Designing a minibinder against a YwqK family antitoxin

A methionine, flanked by leucines on a greasy helix, is the landmark of this site. It belongs to the target, a YwqK family toxin-antitoxin system antitoxin from a Planctomycetota bacterium, possibly just one domain of it. Nearby strands and loops mix aromatic and charged side chains.

Target sequence: MIGPAKAPPTSRRVLAVMLGLGCLIACDPPRTSQHEQGVRRYQGEGAPGAEEGLWTTWYFDGQMRTRGHYSGGLKVGAWETWYRNGQRESEGERVPVPGTRVSLREGTWTYWHEGSGRKKSEGRFEAGRREGPWLFWKNDGSVDEQRTGNYLNSELTDTDG

Starting binder, 64 residues: MDWESLSPEQRERVRAAVSAELGPVRVIVHDDDSVYFYKNGKLPLLVLDPDPLDIFIDAILAQQ

Folding the sequences together gives this model.
Amino acid sequence: MIGPAKAPPTSRRVLAVMLGLGCLIACDPPRTSQHEQGVRRYQGEGAPGAEEGLWTTWYFDGQMRTRGHYSGGLKVGAWETWYRNGQRESEGERVPVPGTRVSLREGTWTYWHEGSGRKKSEGRFEAGRREGPWLFWKNDGSVDEQRTGNYLNSELTDTDG
Amino acid sequence: MDWESLSPEQRERVRAAVSAELGPVRVIVHDDDSVYFYKNGKLPLLVLDPDPLDIFIDAILAQQ
Repeated sequence: MIGPAKAPPTSRRVLAVMLGLGCLIACDPPRTSQHEQGVRRYQGEGAPGAEEGLWTTWYFDGQMRTRGHYSGGLKVGAWETWYRNGQRESEGERVPVPGTRVSLREGTWTYWHEGSGRKKSEGRFEAGRREGPWLFWKNDGSVDEQRTGNYLNSELTDTDG
Repeated sequence: MDWESLSPEQRERVRAAVSAELGPVRVIVHDDDSVYFYKNGKLPLLVLDPDPLDIFIDAILAQQ
């Protein structure tokens, strides 16, 4: 039971960390450059809610899952994700919102389909909302006309019709 | 485990757990399976990316 069978933290504890309320829950152990269950799951500096610098996470089978930078527990700059099969899933930038405990997608974001490896969607976020032109593609590479178009506040508008 | 793989009942358990701490919230799920929780404003109060979301979901589902 030593490495692989650790009880998950409570939902309240996880939520408190994400809100910046209970990183300070003194019972939370530091999570710097440690693996759980004898398999590397995380690599980075800083306790939960106070992460700093480059962080990498892996799927249970060792395949890279996410990678990017934190500052003060918030994602900053370029972030990348991968599917379990090693193909790219997403990439773009994250920008913290001053005065809050959230970091939102900003600028151009690209998503790819699992399997085919073709682009799935691409467009711009402003403060976590889809804004302006967005292209979506079906798995076969053709444009997904039902989802492609101009977005305002994350909603597809009638400008494409 | 991502949001879309949860049953409707499991999704409600997650929303209820967040609501117990923050009050009633709206949930928006993005293409990368990150989950945004909103209250009365244009900015989310909580964002659960897939990594923390897996941990949060596990914690909720382990509770009986």

All structures and outcomes here are computed, with each change judged from a predicted interface rather than measured. Every mutation is in the binder, and each variant is compared with the template, the best design so far.

We begin with L46->W + D54->N + I57->V. L46, on the binder's third strand, lies against target L15, M18 and L19. On its second helix, D54 forms a salt bridge with target R65, while I57 has no steady partner. From what the model says, this variant likely diminishes binding. No reliable pose emerges. Tryptophan may crowd the target helix, but the mutations cannot be separated.

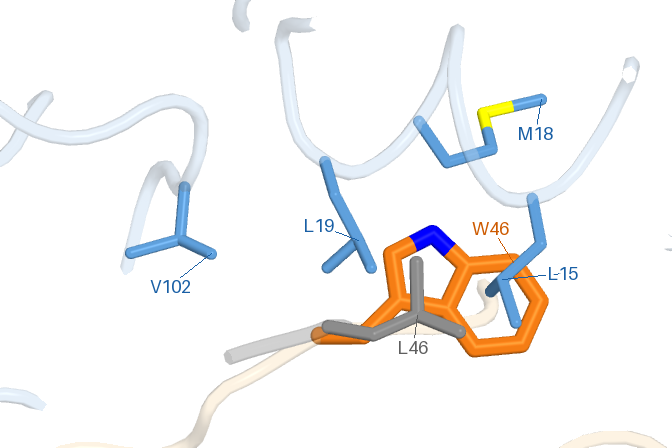
L46->W beside target L15, M18, L19 and V102, with the old side chain gray, the new one orange and target residues blue. The close-ups each come from a single predicted structure, whose polar contacts are dashed; the description keeps to bonds found in a majority of the models.

In P52->M + I55->L, the loop proline touches target M18, and the isoleucine grazes target V14 and Y42. Under this variant, the predicted interaction is essentially unaffected. M52 keeps the M18 contact and L55 meets target P30. Gains and losses elsewhere, including rearranged contacts at binder D51, may cancel.

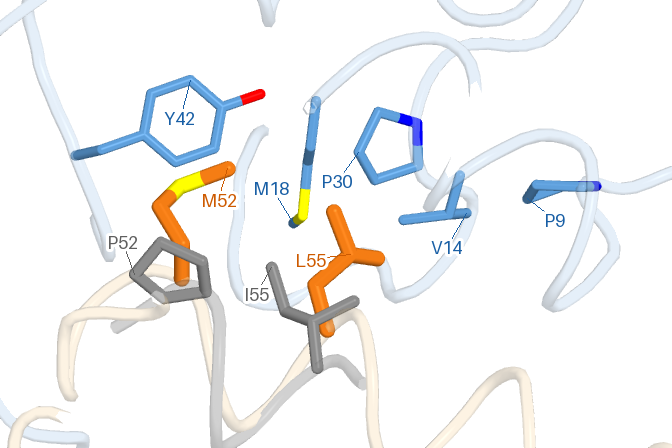
I55->L and P52->M with target V14, M18, P30 and Y42.

Next is Y36->H + D54->N + I55->F. Y36, on the second strand, rests on target L104, D54 pairs with target R65, and I55 has only its light contacts. Evaluated computationally, the combination helps binding and becomes the template. H36 only skims L104 and N54 has no steady partner, but F55 meets target P48, and binder D31 gains a salt bridge to target R105. Aromatic rings stack well against proline, which may contribute. The R65 bridge from position 54 appears dispensable.

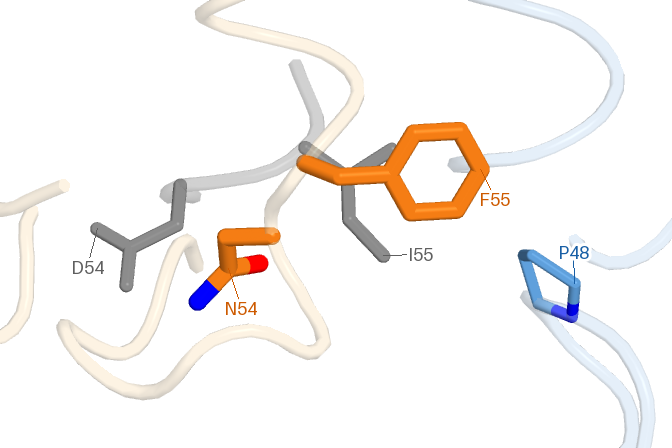
I55->F and D54->N with target P48, the old binder laid onto the new pose.

V18->M + A62->S alters a first-helix valine and an alanine near the binder's end, neither in steady contact with the target. The pair is worth a look because it is predicted to impair binding. The model cannot place this binder with confidence, and the contacts do not explain why.

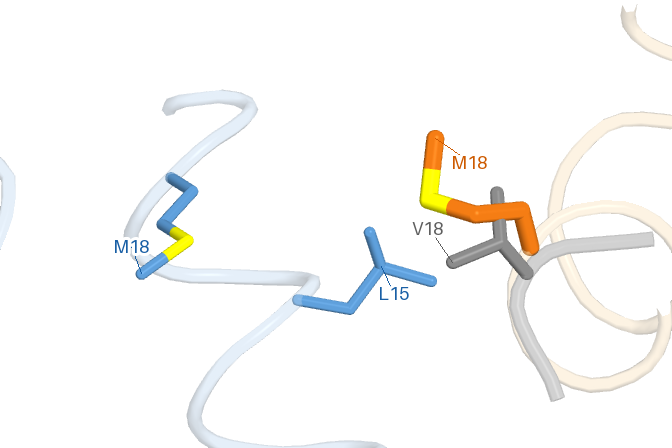
Binder V18->M near target L15 and M18.

Now take P52->E + Q63->E. In this template P52 leans on target T57, while Q63 touches target T10 and hydrogen-bonds to the backbone of target S11. Our calculations indicate that the pair is neutral toward complex formation. E52 hydrogen-bonds to target Y70, and E63 to target T10 and S11. The cost of stripping water from two carboxylates may offset these bonds. The template stays.

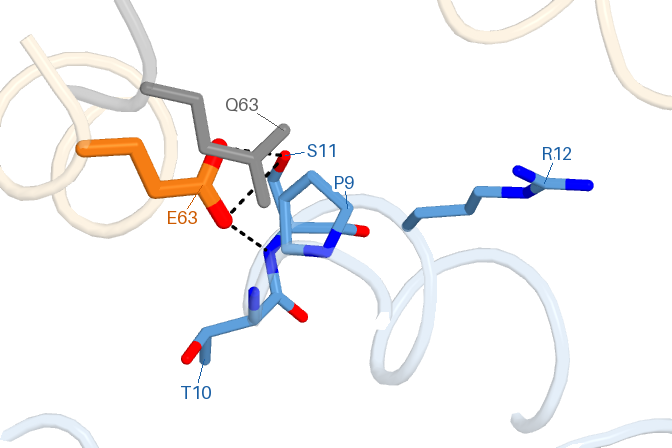
Q63->E with target P9, T10, S11 and R12, the old binder laid onto the new pose.

In L43->A + A62->L, the loop leucine brushes target V97, L104 and R129, and the alanine has no lasting contact. Note on this pair: predicted binding goes down sharply. No dependable pose remains. L43 might brace its loop despite touching the target so lightly, or leucine might fit poorly at 62.

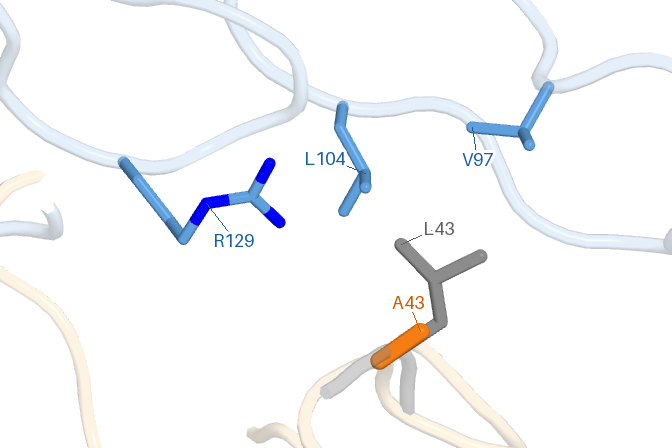
L43->A with target V97, L104 and R129, the variant laid onto the template's pose.

L46->A + A62->E shortens the leucine that covers target L15 and M18 and puts a charge on the same unengaged alanine. From what the model says, this likely weakens binding. The pose becomes uncertain. Alanine plausibly leaves the greasy helix uncovered, although every variant altering position 62 has lost ground.

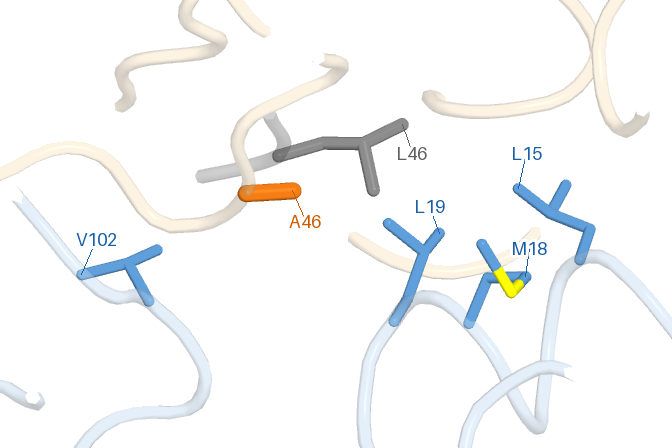
L46->A with target L15, M18, L19 and V102.

M1->S + L46->I changes the first residue, which has no steady target contact, and the leucine against target L15 and M18. Under this variant, the interaction is expected to be disfavoured. I46 keeps M18 but not L15, and binder D31 loses its bridge to target R105. Isoleucine branches closer to the backbone, so it may cover the helix less fully.

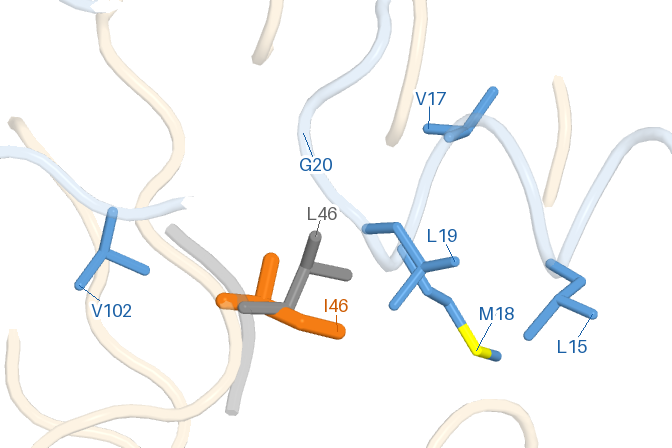
L46->I with target L15, M18, L19 and V102.

Consider L46->W + F55->L + F56->R. L46 contacts target L15 and M18, while the two phenylalanines on the second helix touch target P48 and V14, respectively. Evaluated in the model, the combination hurts binding badly. No trustworthy arrangement is found. Three hydrophobic contacts change at once, so no single mutation can take the blame.

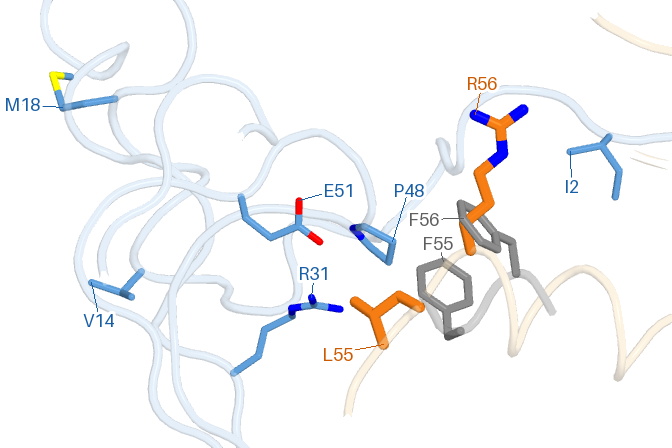
F56->R and F55->L with target V14, M18, P48 and E51.

L46->I + A59->V revisits the leucine on target L15 and M18 and enlarges an alanine that grazes target P8, P9 and V14. The pair is worth a look because it hardly moves predicted binding. I46 only skims target L15 and V102, while V59 settles against V14. The added packing may compensate for isoleucine's poorer fit, or M1->S may have caused the earlier loss. The template is unchanged.

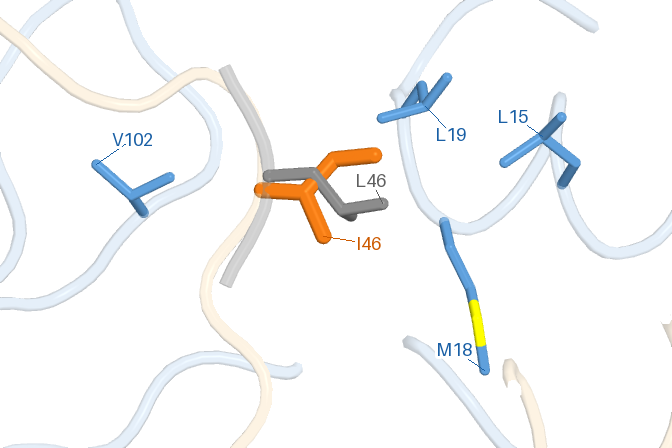
L46->I with target L15, M18, L19 and V102.

In D2->F + L46->A + P52->L, D2 forms a salt bridge with target R65, L46 covers target L15 and M18, and P52 touches target T57. Our calculations indicate that this variant strongly disfavours complex formation. Its placement is unresolved. Giving up a charge pair, a hydrophobic contact and a rigid loop residue together may be too much.

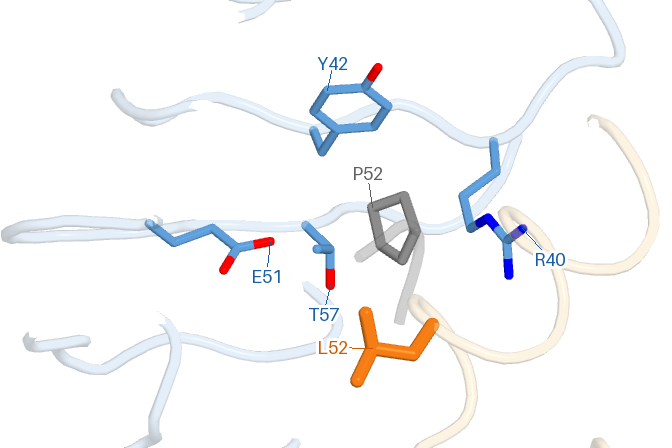
P52->L with target R40, Y42, E51 and T57, the variant laid onto the template's pose.

P52->F + F55->V replaces the proline on target T57 and the ring on target P48. Note on this pair: computed binding drops steeply. The model offers no convincing pose. Valine is short and a poor helix former, and a rigid ring may fit position 52 less easily than the flexible methionine and glutamate did.

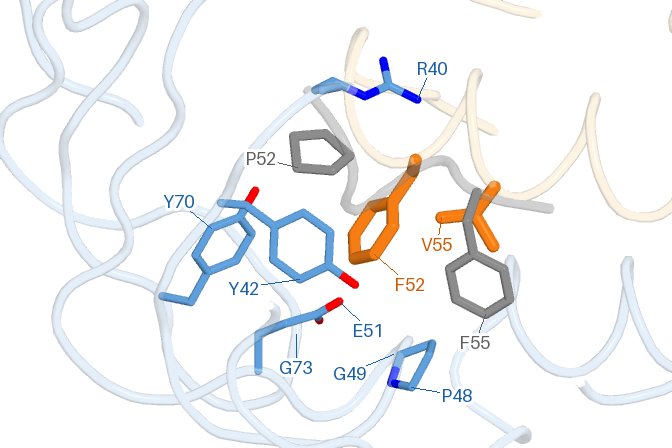
P52->F and F55->V with target Y42, P48, E51 and Y70, the variant laid onto the template's pose.

D2->F + P52->L again changes the partners of target R65 and T57, this time keeping L46. From what the model says, it likely reduces binding. The pose is again uncertain, but the loss is smaller than with L46->A included, which suggests that the leucine contributes.

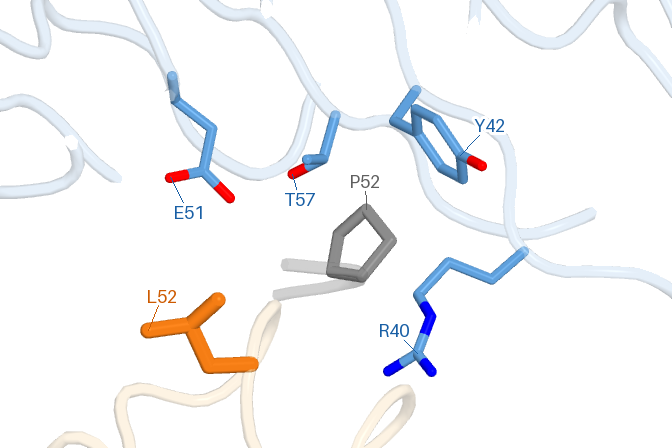
P52->L with target R40, Y42, E51 and T57, the variant laid onto the template's pose.

Then comes P52->M + F56->R, where the proline touches target T57 and the phenylalanine target V14. Under this variant, the predicted interaction is strongly favoured, and it becomes the template. The pose shifts. M52 lies against target Y42, E51 and W55. R56 runs along target M18 and P48, forms a salt bridge with E51 and hydrogen-bonds to the backbone of target G73. Arginine's greasy stem and charged tip seem suited to this mixed surface, as methionine is to the aromatic rings. Both mutations appeared before with other partners and brought no gain, so context evidently matters.

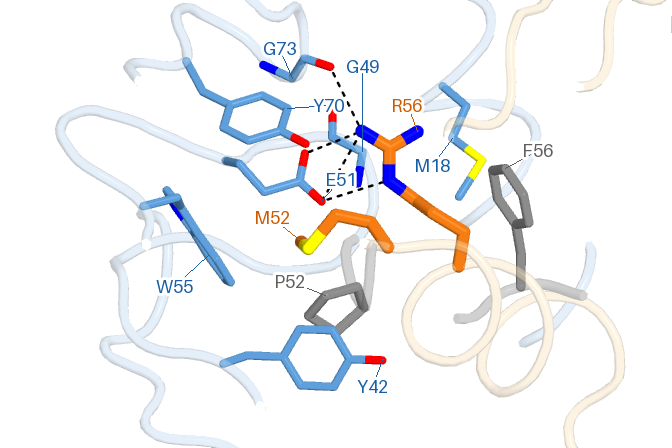
F56->R and P52->M with target M18, Y42, E51, W55 and G73.

R56->F + I60->T replaces the arginine engaging target M18, P48, E51 and G73, along with a helical isoleucine resting on target L15. On evaluation, the pair is predicted to hurt binding severely. F56 returns to target S11, V14 and L15, T60 only grazes S11, and binder M52 and F55 both lose E51. This supports a role for arginine in organizing the patch, though the lost isoleucine may matter too.

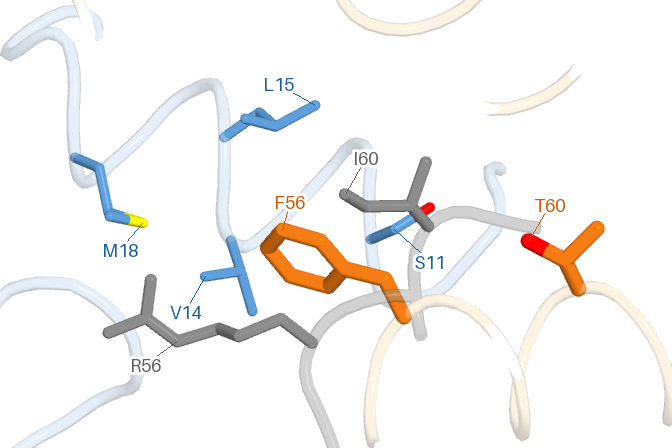
R56->F and I60->T with target S11, V14, L15 and M18, the old binder laid onto the new pose.

In R11->Q + K39->R + L46->W, the first two residues have no steady target partners, and L46 now sits against target L19. This variant is worth a look because it is predicted to impair binding. Q11 and R39 stay unengaged and W46 keeps L19, but binder A59 loses target P48. The larger ring may nudge the binder's second helix out of place.

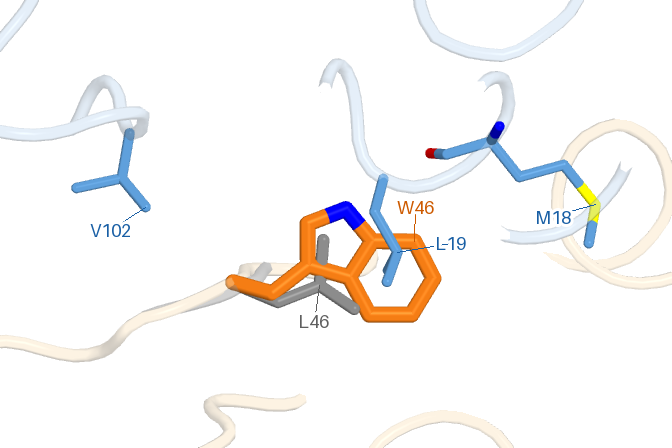
L46->W with target M18, L19 and V102.

R11->Q + L46->W changes the same unengaged arginine and the leucine on target L19, leaving K39 alone. Our calculations indicate that it disfavours complex formation, so K39->R is not needed for the loss. W46 reaches target M18 as well as L19, yet binder R56 and A59 both lose target P48. Bulk at 46 is the likelier cause, although R11->Q is never tested separately.

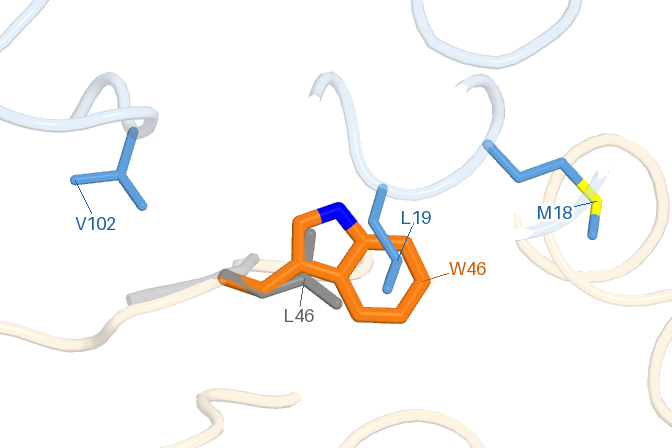
L46->W with target M18, L19 and V102.

H36->Y + L45->I changes two strand residues: the histidine skims target L104, and the leucine brushes target L19 and V102. Note on this pair: expected binding goes down. Y36 restores fuller contact with L104 and I45 still grazes V102, but binder D31 loses its salt bridges to target R105 and R130. Those charge pairs may outweigh the regained packing.

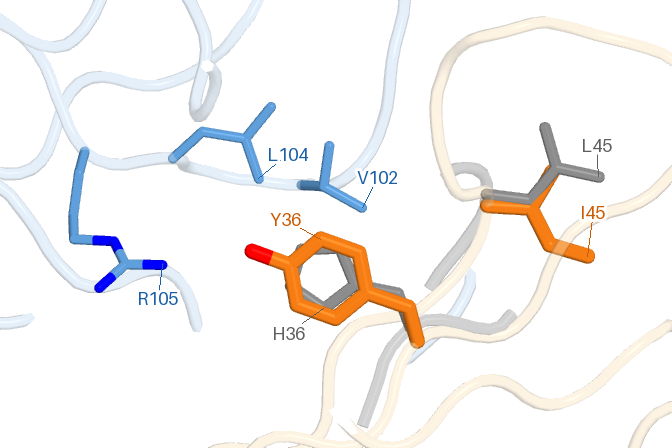
L45->I and H36->Y with target V102, L104 and R105.

The best design carries Y36->H + P52->M + D54->N + I55->F + F56->R. It has a confidently modelled interface and is predicted to bind far better than the start.

Final sequence: MDWESLSPEQRERVRAAVSAELGPVRVIVHDDDSVHFYKNGKLPLLVLDPDMLNFRIDAILAQQ

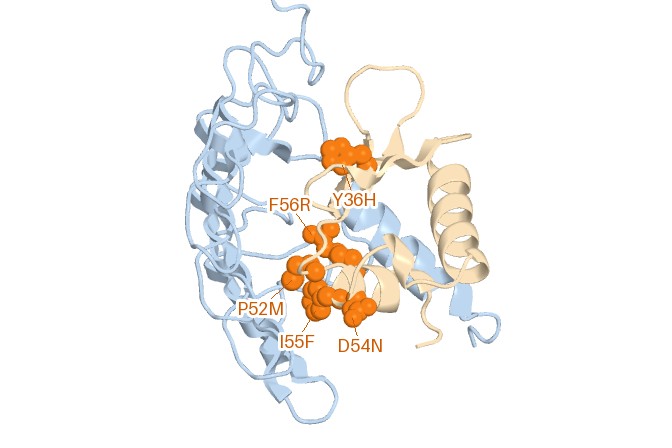
The final complex, with the target pale blue, the binder pale orange and side chains that differ from the start as orange spheres.

What does this target want? The predictions favour a flexible hydrophobic residue at binder position 52 against target Y42 and W55, an aromatic ring at 55 among target Y42, P48 and W55, and arginine at 56 reaching target E51 and G73. On the target's greasy helix, they favour moderately sized aliphatic partners, with leucine at 46 on L19 and isoleucine at 60 on L15. Binder P44 and V47 cover target L104 and V102. Acidic loops meet the target's basic residues: binder D31 pairs with R105 and R130, D32 with R105, D49 with R94, and D51 with K75.

The predictions argue against tryptophan or alanine at 46, shrinking 43 or 55, and extra packing that costs the D31 salt bridges. They also suggest caution at 62. Because every variant combines mutations, these preferences are best supported in the combinations where they appear.